Antibody recognition of a bacterial MerR family transcriptional regulator

A glutamine projects from a helix of the target, a bacterial MerR family transcriptional regulator, and meets both chains of an antibody Fv. Around it, the heavy chain (HC) faces a phenylalanine and two lysines, while the light chain (LC) faces an arginine and two strand tyrosines.

Target sequence: MKKYFTIGETAALLGVSTQTLRFYDKKSILKPGYTDNENGYRYYTFEQFHYIDRIKYLQKMNMSLSDIKTIMESGDKIN

Starting design: VH: EVQLQESGPSLVKPSQTLSLTCSVTGDSITNNPWSWIRKFPGNKLEYMGYIDMEGDSEYHPSLKSRISITRDTSKNQYYLQLNSVTTEDTATYYCASGDVFVWGAGTTVTVSS VL: DIVLTQSPATLSVTPGDSVSLSCRASQSIYSDLHWYQQKSHESPRLLIKYASTLESGIPSRFSGSGSGTDFTLSINSVETEDFGMYFCQQNMAEFFTFGGGTKLEIK

The two are predicted to dock like this:
Amino acid sequence: MKKYFTIGETAALLGVSTQTLRFYDKKSILKPGYTDNENGYRYYTFEQFHYIDRIKYLQKMNMSLSDIKTIMESGDKIN
Amino acid sequence: EVQLQESGPSLVKPSQTLSLTCSVTGDSITNNPWSWIRKFPGNKLEYMGYIDMEGDSEYHPSLKSRISITRDTSKNQYYLQLNSVTTEDTATYYCASGDVFVWGAGTTVTVSS
Amino acid sequence: DIVLTQSPATLSVTPGDSVSLSCRASQSIYSDLHWYQQKSHESPRLLIKYASTLESGIPSRFSGSGSGTDFTLSINSVETEDFGMYFCQQNMAEFFTFGGGTKLEIK
């Protein structure tokens, strides 16, 4: 299993756009696992994929983004 | 299936504001980011910017001083405004969705006296 | 911005020829490169996504290869409907960029 996935690879595998993943980062809903400080490229880990799927699911259920952010910030307590 | 259609004037005078509308069907515009792309005479494509799922926009730095991308969620439309146009802004303008784009039909805008 | 350089600018061929089009990136974009066809007065049509994945509905004579900085679109046995413009596009950076295009025209 490769350790890091590019933002494009992650988007393709999970059926989202890279712009959506950038949005999650910009709004502090989900930060990339690694950001290269020379070029700003975002990389994601396999362990993060279920968080991305969870965010997608909550958005499809019409949950507000502020509520999603609150849930993701409290997710460490649940898991 | 998502469909995008541009509308607006085909002719704009220099120094005026170019205003275009993208009408989206098949999905809510709050579910995805949405982009504007243009193709110049000579086939150069330029990514102009996008509006995110909260209605905040990001613009290519070369256009940031003159561009505005906005939306109206009740009409399921998003908009391009490009201020202070010159003949160099003559292009075909596309609205687009995703990273490997679903493209609108495109609308050609000529900037001329 | 990431610069994508396409070559050749124009490729003149006879139907039945096999051809390859090049796209080179100014820095590594891994496999985050996509190929489009655009015919006159039409919107771009996605052919290949993520360097090598053929889009549904695209004929199998189209294929893509490469990673990092050097990418190739190949057309095995060009057909008359294949003439037009071909563009590469990257989605690694926030502001996507496109190559300058290769015109595929009849000899």

All structures and changes in binding described here come from prediction, not measurement. Numbering runs sequentially along each chain. Antibody residues carry HC or LC, and unprefixed residues, such as the glutamine Q19, belong to the target. Each step is compared with the parent, the best design so far, which changes only where stated.

Step 1. HC S35R with HC D52A makes predicted binding far weaker. The arginine still hydrogen bonds to Q19, but the alanine in CDR-H2 gives up packing against F23 and a salt bridge to K26. Nearby, HC M53 leaves F23 and HC E54 loses its salt bridge to K27. Either the missing acid or crowding beside Q19 could be responsible.

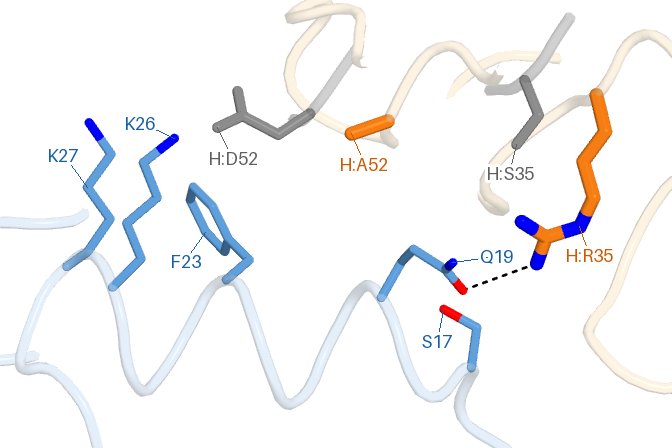
HC D52A and HC S35R, old side chains gray and new ones orange, with target S17, Q19, F23, K26 and K27 in blue. Only one of the repeated predictions is pictured each time, with dashes for its possible hydrogen bonds; the discussion ignores those that don't recur across predictions.

Step 2. HC Y50T, in CDR-H2, is predicted to be tolerated, with no real gain, and is not kept. Threonine lies against Q19 as tyrosine does and adds a hydrogen bond to it, while framework HC Y47 loses its own. The exchanges may roughly cancel.

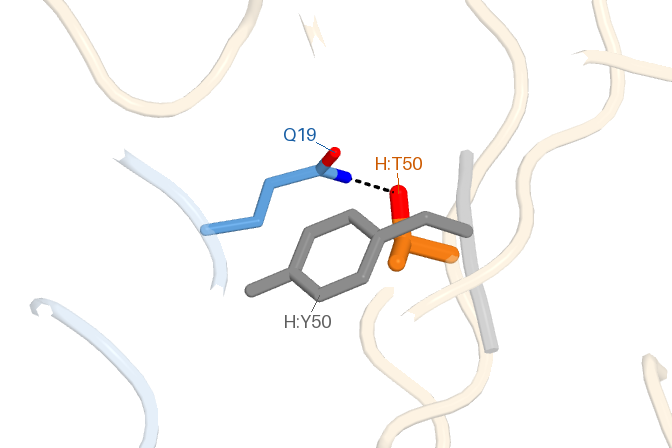
HC Y50T beside target Q19.

Step 3. LC Y30H, in CDR-L1, is expected to enhance affinity and joins the parent. Histidine preserves the contact with T6 and the hydrogen bond to Y43, but no longer packs against Y43. A smaller polar ring may fit more easily here, although no new contact accounts for the gain.

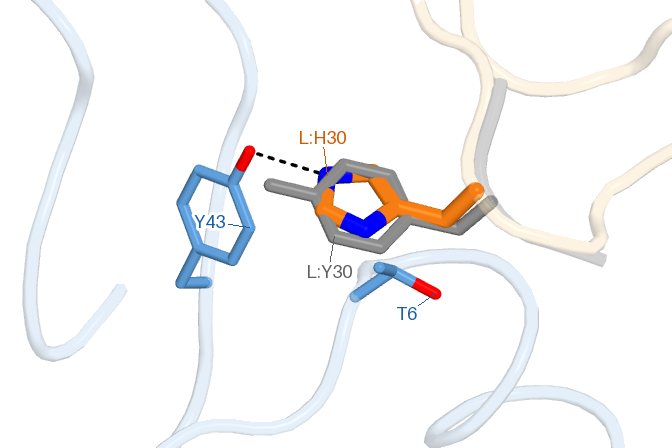
LC Y30H with target T6 and Y43.

Step 4. LC M92I, in CDR-L3, is superior by the score and is carried forward. Both residues rest against T6 and Y41 and bond to R22 through the backbone, but LC D32 now also reaches G8. The branched, less flexible isoleucine plausibly lets the neighboring loop settle closer.

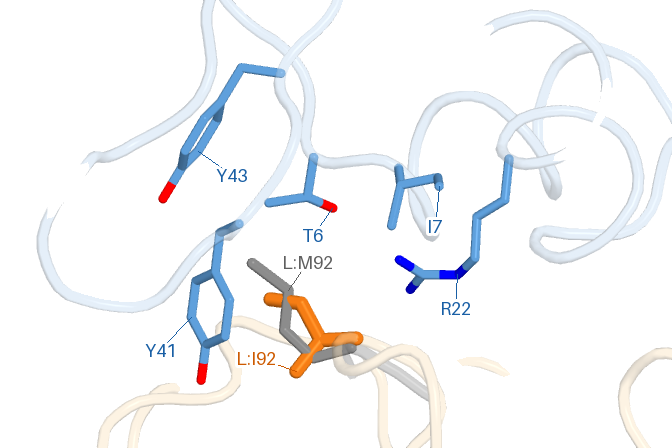
LC M92I among target T6, R22 and Y41.

Step 5. With HC D52E and HC E58G, the design is less likely to bind, by the model. Both CDR-H2 positions lose their salt bridges to K26: the longer acid retains only F23, and glycine has no side chain to offer. HC Y47 also loses its bond to Q19. Leaving the lysine without these partners is a likely cost.

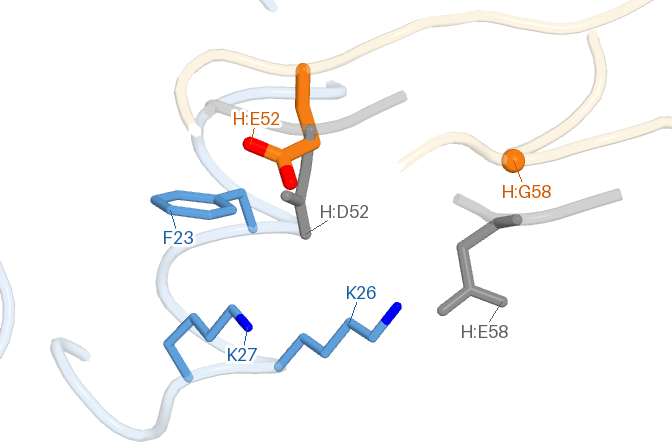
HC D52E and HC E58G near target F23, K26 and K27.

Step 6. LC I92F is predicted to be damaging. Phenylalanine holds Y41 and the backbone bond to R22 but lets go of T6. In CDR-L1, LC S28, LC H30 and LC D32 lose hydrogen bonds to Y41, Y43 and T6, respectively, suggesting that the ring displaces that loop.

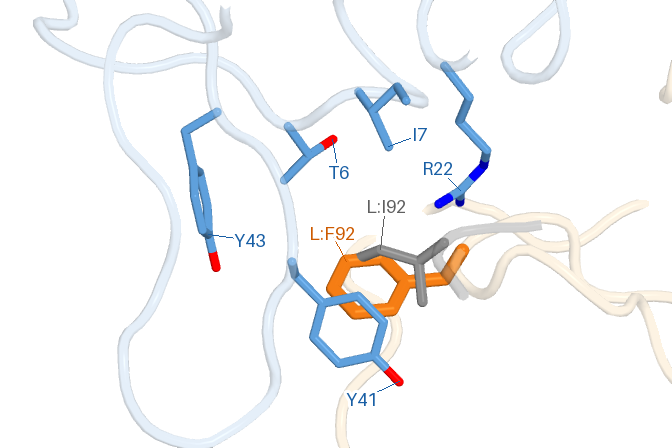
LC I92F with target T6, R22, Y41 and Y43.

Step 7. HC E54F together with LC D32Y is expected to reduce affinity sharply. The phenylalanine lies against F23, S64 and L65 but cannot replace the salt bridge to K27, and the bridge from HC D52 to K26 also goes. The tyrosine trades a hydrogen bond to T6 for one to the E9 backbone. Added aromatic surface apparently fails to compensate for the two acids, though their separate costs are unknown.

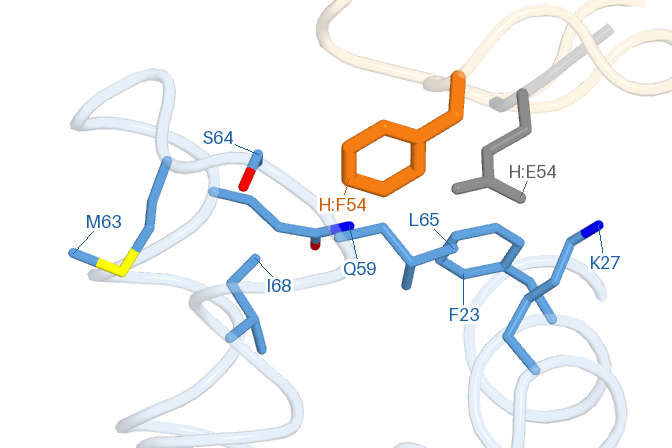
HC E54F with target F23, K27, S64 and L65.

Step 8. HC Y50T combined with LC A93E is inferior by the score. The CDR-L3 glutamate adds contact with Y41, and the threonine again replaces HC Y47 in bonding to Q19. K26 switches partners from HC D52 to LC E94. Since HC Y50T alone is neutral on an earlier parent, suspicion falls on the glutamate or on the combination.

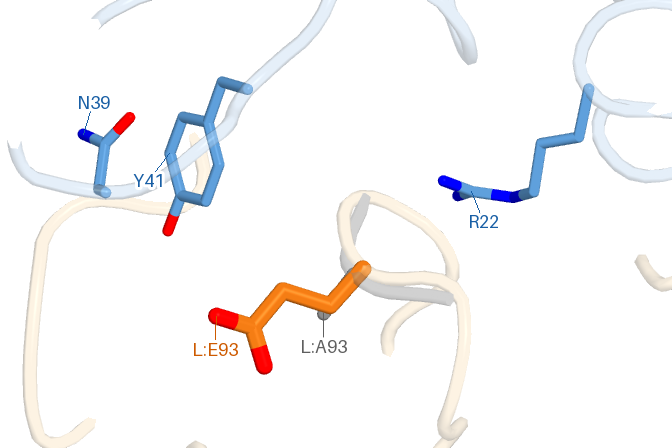
LC A93E near target R22, N39 and Y41.

Step 9. HC N31L and HC M53P give stronger predicted binding, and both enter the parent. The CDR-H1 leucine grazes Q59 and K60, where asparagine makes no lasting contact. The proline keeps methionine's contact with F23 and drops T20. Proline may stiffen CDR-H2 in a useful shape, but the contacts neither explain the gain nor assign it to one mutation.

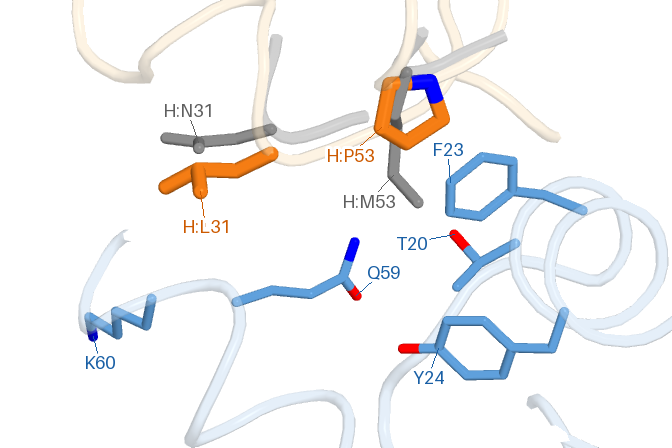
HC M53P and HC N31L with target T20, F23, Q59 and K60.

Step 10. LC I92W leaves the design far less likely to bind, by the model. Tryptophan keeps isoleucine's partners, yet Y41 loses its packing with LC I2 and its hydrogen bonds to LC Q27 and LC S28. The bulky indole seems to fit only at its neighbors' expense.

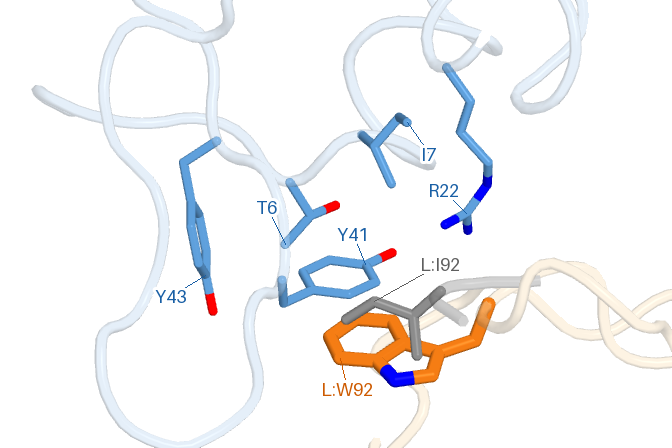
LC I92W among target T6, R22 and Y41.

Step 11. HC P53S with LC E94I is predicted to be severely damaging. Serine only brushes F23 and Q59, whereas proline sits against F23. The isoleucine preserves glutamate's contacts with Q19 and R22, but hydrogen bonds from HC D99 to Q19 and LC A93 to R22 disappear. Looser packing and the removal of an acid beside an arginine may both contribute.

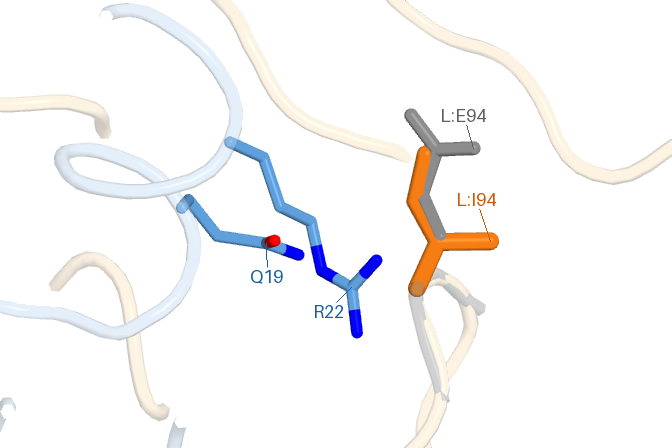
LC E94I beside target Q19 and R22.

Step 12. LC F96Q, in CDR-L3, weakens predicted binding. The ring's packing against Q19 gives way to glancing contact with T18 and Q19, and HC D99 loses its bond to the Q19 backbone. Although Q19 is polar, an aromatic wall appears to suit it better here than another flexible amide.

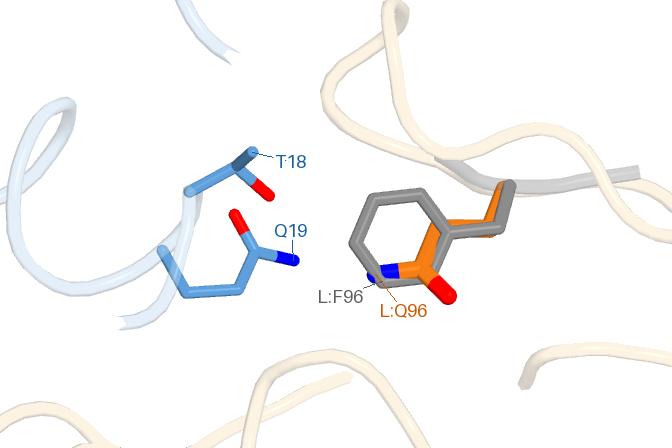
LC F96Q with target T18 and Q19.

Step 13. The reversion LC I92M is expected to reduce affinity. Its direct partners are unchanged, but LC H30 leaves Y41, LC D32 leaves G8, and HC D99 loses its bond to Q19. This agrees with step 4 and suggests that isoleucine acts through its surroundings.

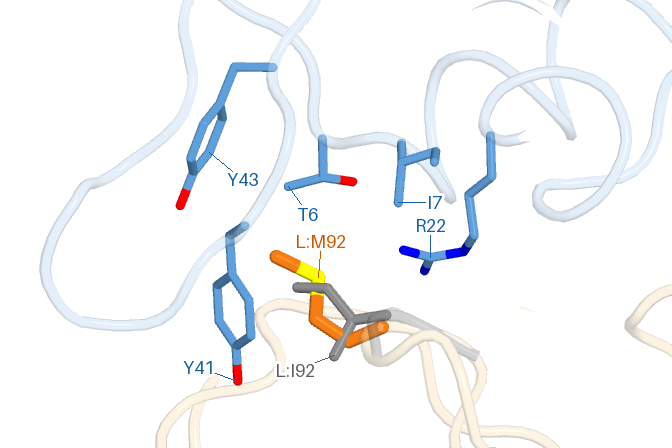
LC I92M with target T6, R22 and Y41.

Step 14. HC Y50F paired with LC H30Q is inferior by the score. Phenylalanine still lies against Q19, and glutamine still bonds to Y43, but histidine's contact with Y41 is gone. Contacts from LC D32 to G8 and HC D99 to Q19 also lapse. The effects of removing the hydroxyl and the imidazole ring cannot be separated.

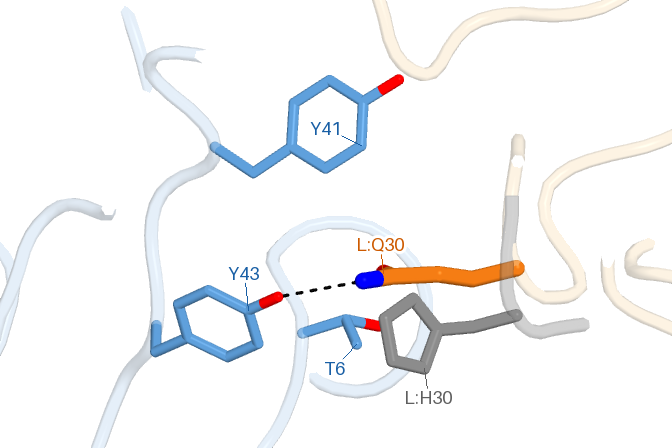
LC H30Q near target T6, Y41 and Y43.

Step 15. LC Q27R, in CDR-L1, leaves predicted binding about the same and is not adopted. A hydrogen bond to Y41 becomes a faint contact with N39 and Y41, and LC H30 slips off Y41. That bond therefore seems dispensable.

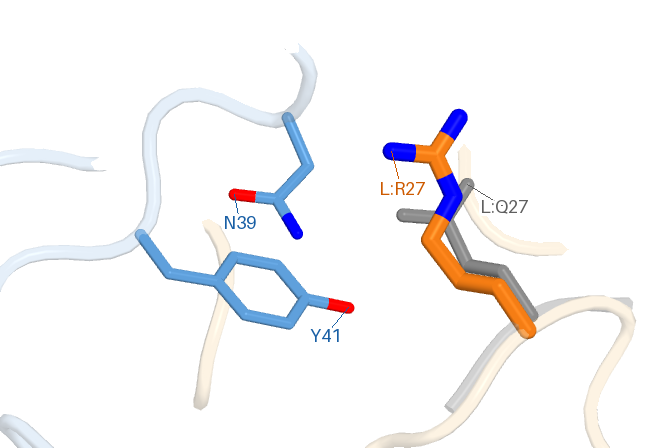
LC Q27R beside target N39 and Y41.

Step 16. HC D56Q, in CDR-H2, is predicted to be damaging. The salt bridge to K27 becomes a hydrogen bond from a neutral amide, with no other contact changing. This is the clearest indication that charge itself matters opposite the lysines.

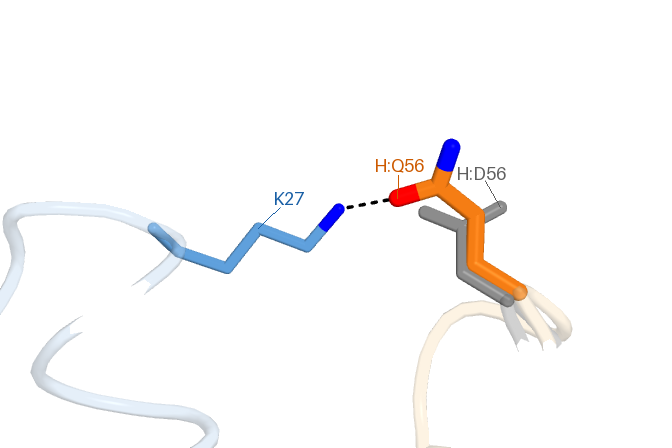
HC D56Q with target K27.

Step 17. Under the double reversion LC H30Y and LC I92M, predicted binding is far weaker. Tyrosine packs against Y43 in place of Y41, methionine keeps isoleucine's partners, and HC D99 loses its bond to Q19. The drop exceeds that for LC I92M alone, supporting a separate benefit from histidine.

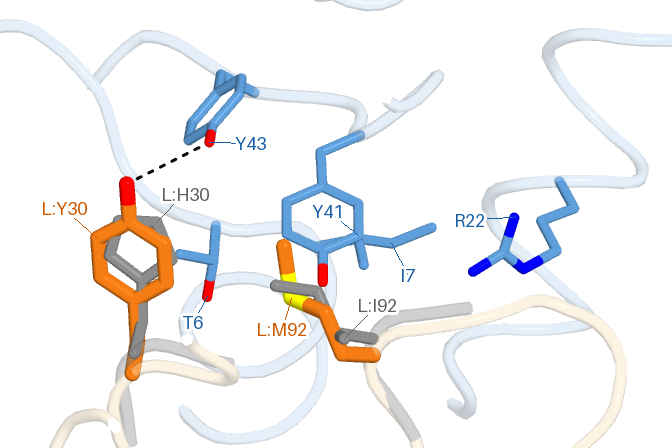
LC I92M and LC H30Y among target T6, R22, Y41 and Y43.

Step 18. HC D99S with LC E94D makes the design less likely to bind, by the model. The CDR-H3 serine holds S17 and T18, but both mutated positions lose hydrogen bonds to Q19. The new aspartate forms salt bridges with R22 and R42, and HC S35 and HC G98 gain bonds to Q19. These additions apparently do not make up for the original arrangement, for reasons the contacts leave unclear.

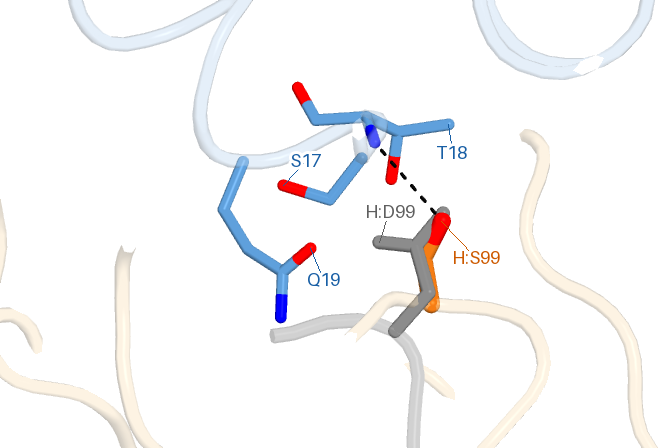
HC D99S with target S17, T18 and Q19.

The best design is the parent formed at step 9, carrying HC N31L, HC M53P, LC Y30H and LC M92I. Its predicted binding is far stronger than that of the starting design, and its interface is modelled with confidence.

Final design: VH: EVQLQESGPSLVKPSQTLSLTCSVTGDSITLNPWSWIRKFPGNKLEYMGYIDPEGDSEYHPSLKSRISITRDTSKNQYYLQLNSVTTEDTATYYCASGDVFVWGAGTTVTVSS VL: DIVLTQSPATLSVTPGDSVSLSCRASQSIHSDLHWYQQKSHESPRLLIKYASTLESGIPSRFSGSGSGTDFTLSINSVETEDFGMYFCQQNIAEFFTFGGGTKLEIK

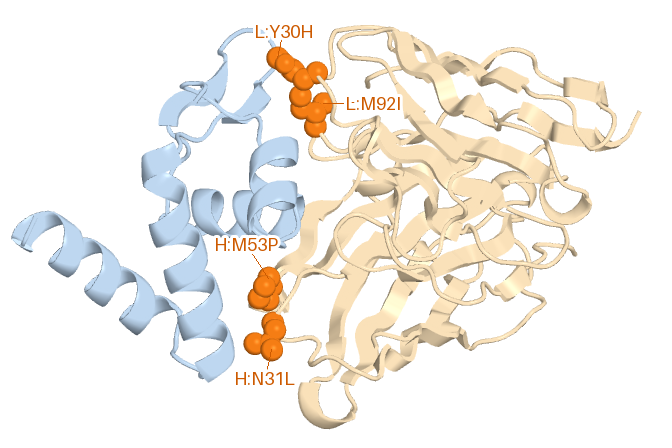
The final complex, target pale blue and antibody pale orange, with side chains that differ from the start as orange spheres.

Against this target, the predictions favor enclosing Q19 with HC P33, HC Y47, HC Y50 and LC F96, while HC D99 bonds to the backbone of T18 and Q19. Threonine can stand in for HC Y50, but glutamine is a poor substitute for LC F96. Opposite K26 and K27, they favor the acids HC E54, HC D56 and HC E58, with HC D52 and HC P53 against F23. The proline's benefit is seen only together with HC L31.

On the other side, they favor a CDR-L3 backbone that bonds to R22, a small hydrogen-bonding ring at LC 30, and a compact, branched hydrophobic residue at LC 92 against T6 and Y41. They disfavor aromatic bulk at LC 92, removal of the CDR-H2 acids, and mutations that keep their own contacts while loosening the packing around them.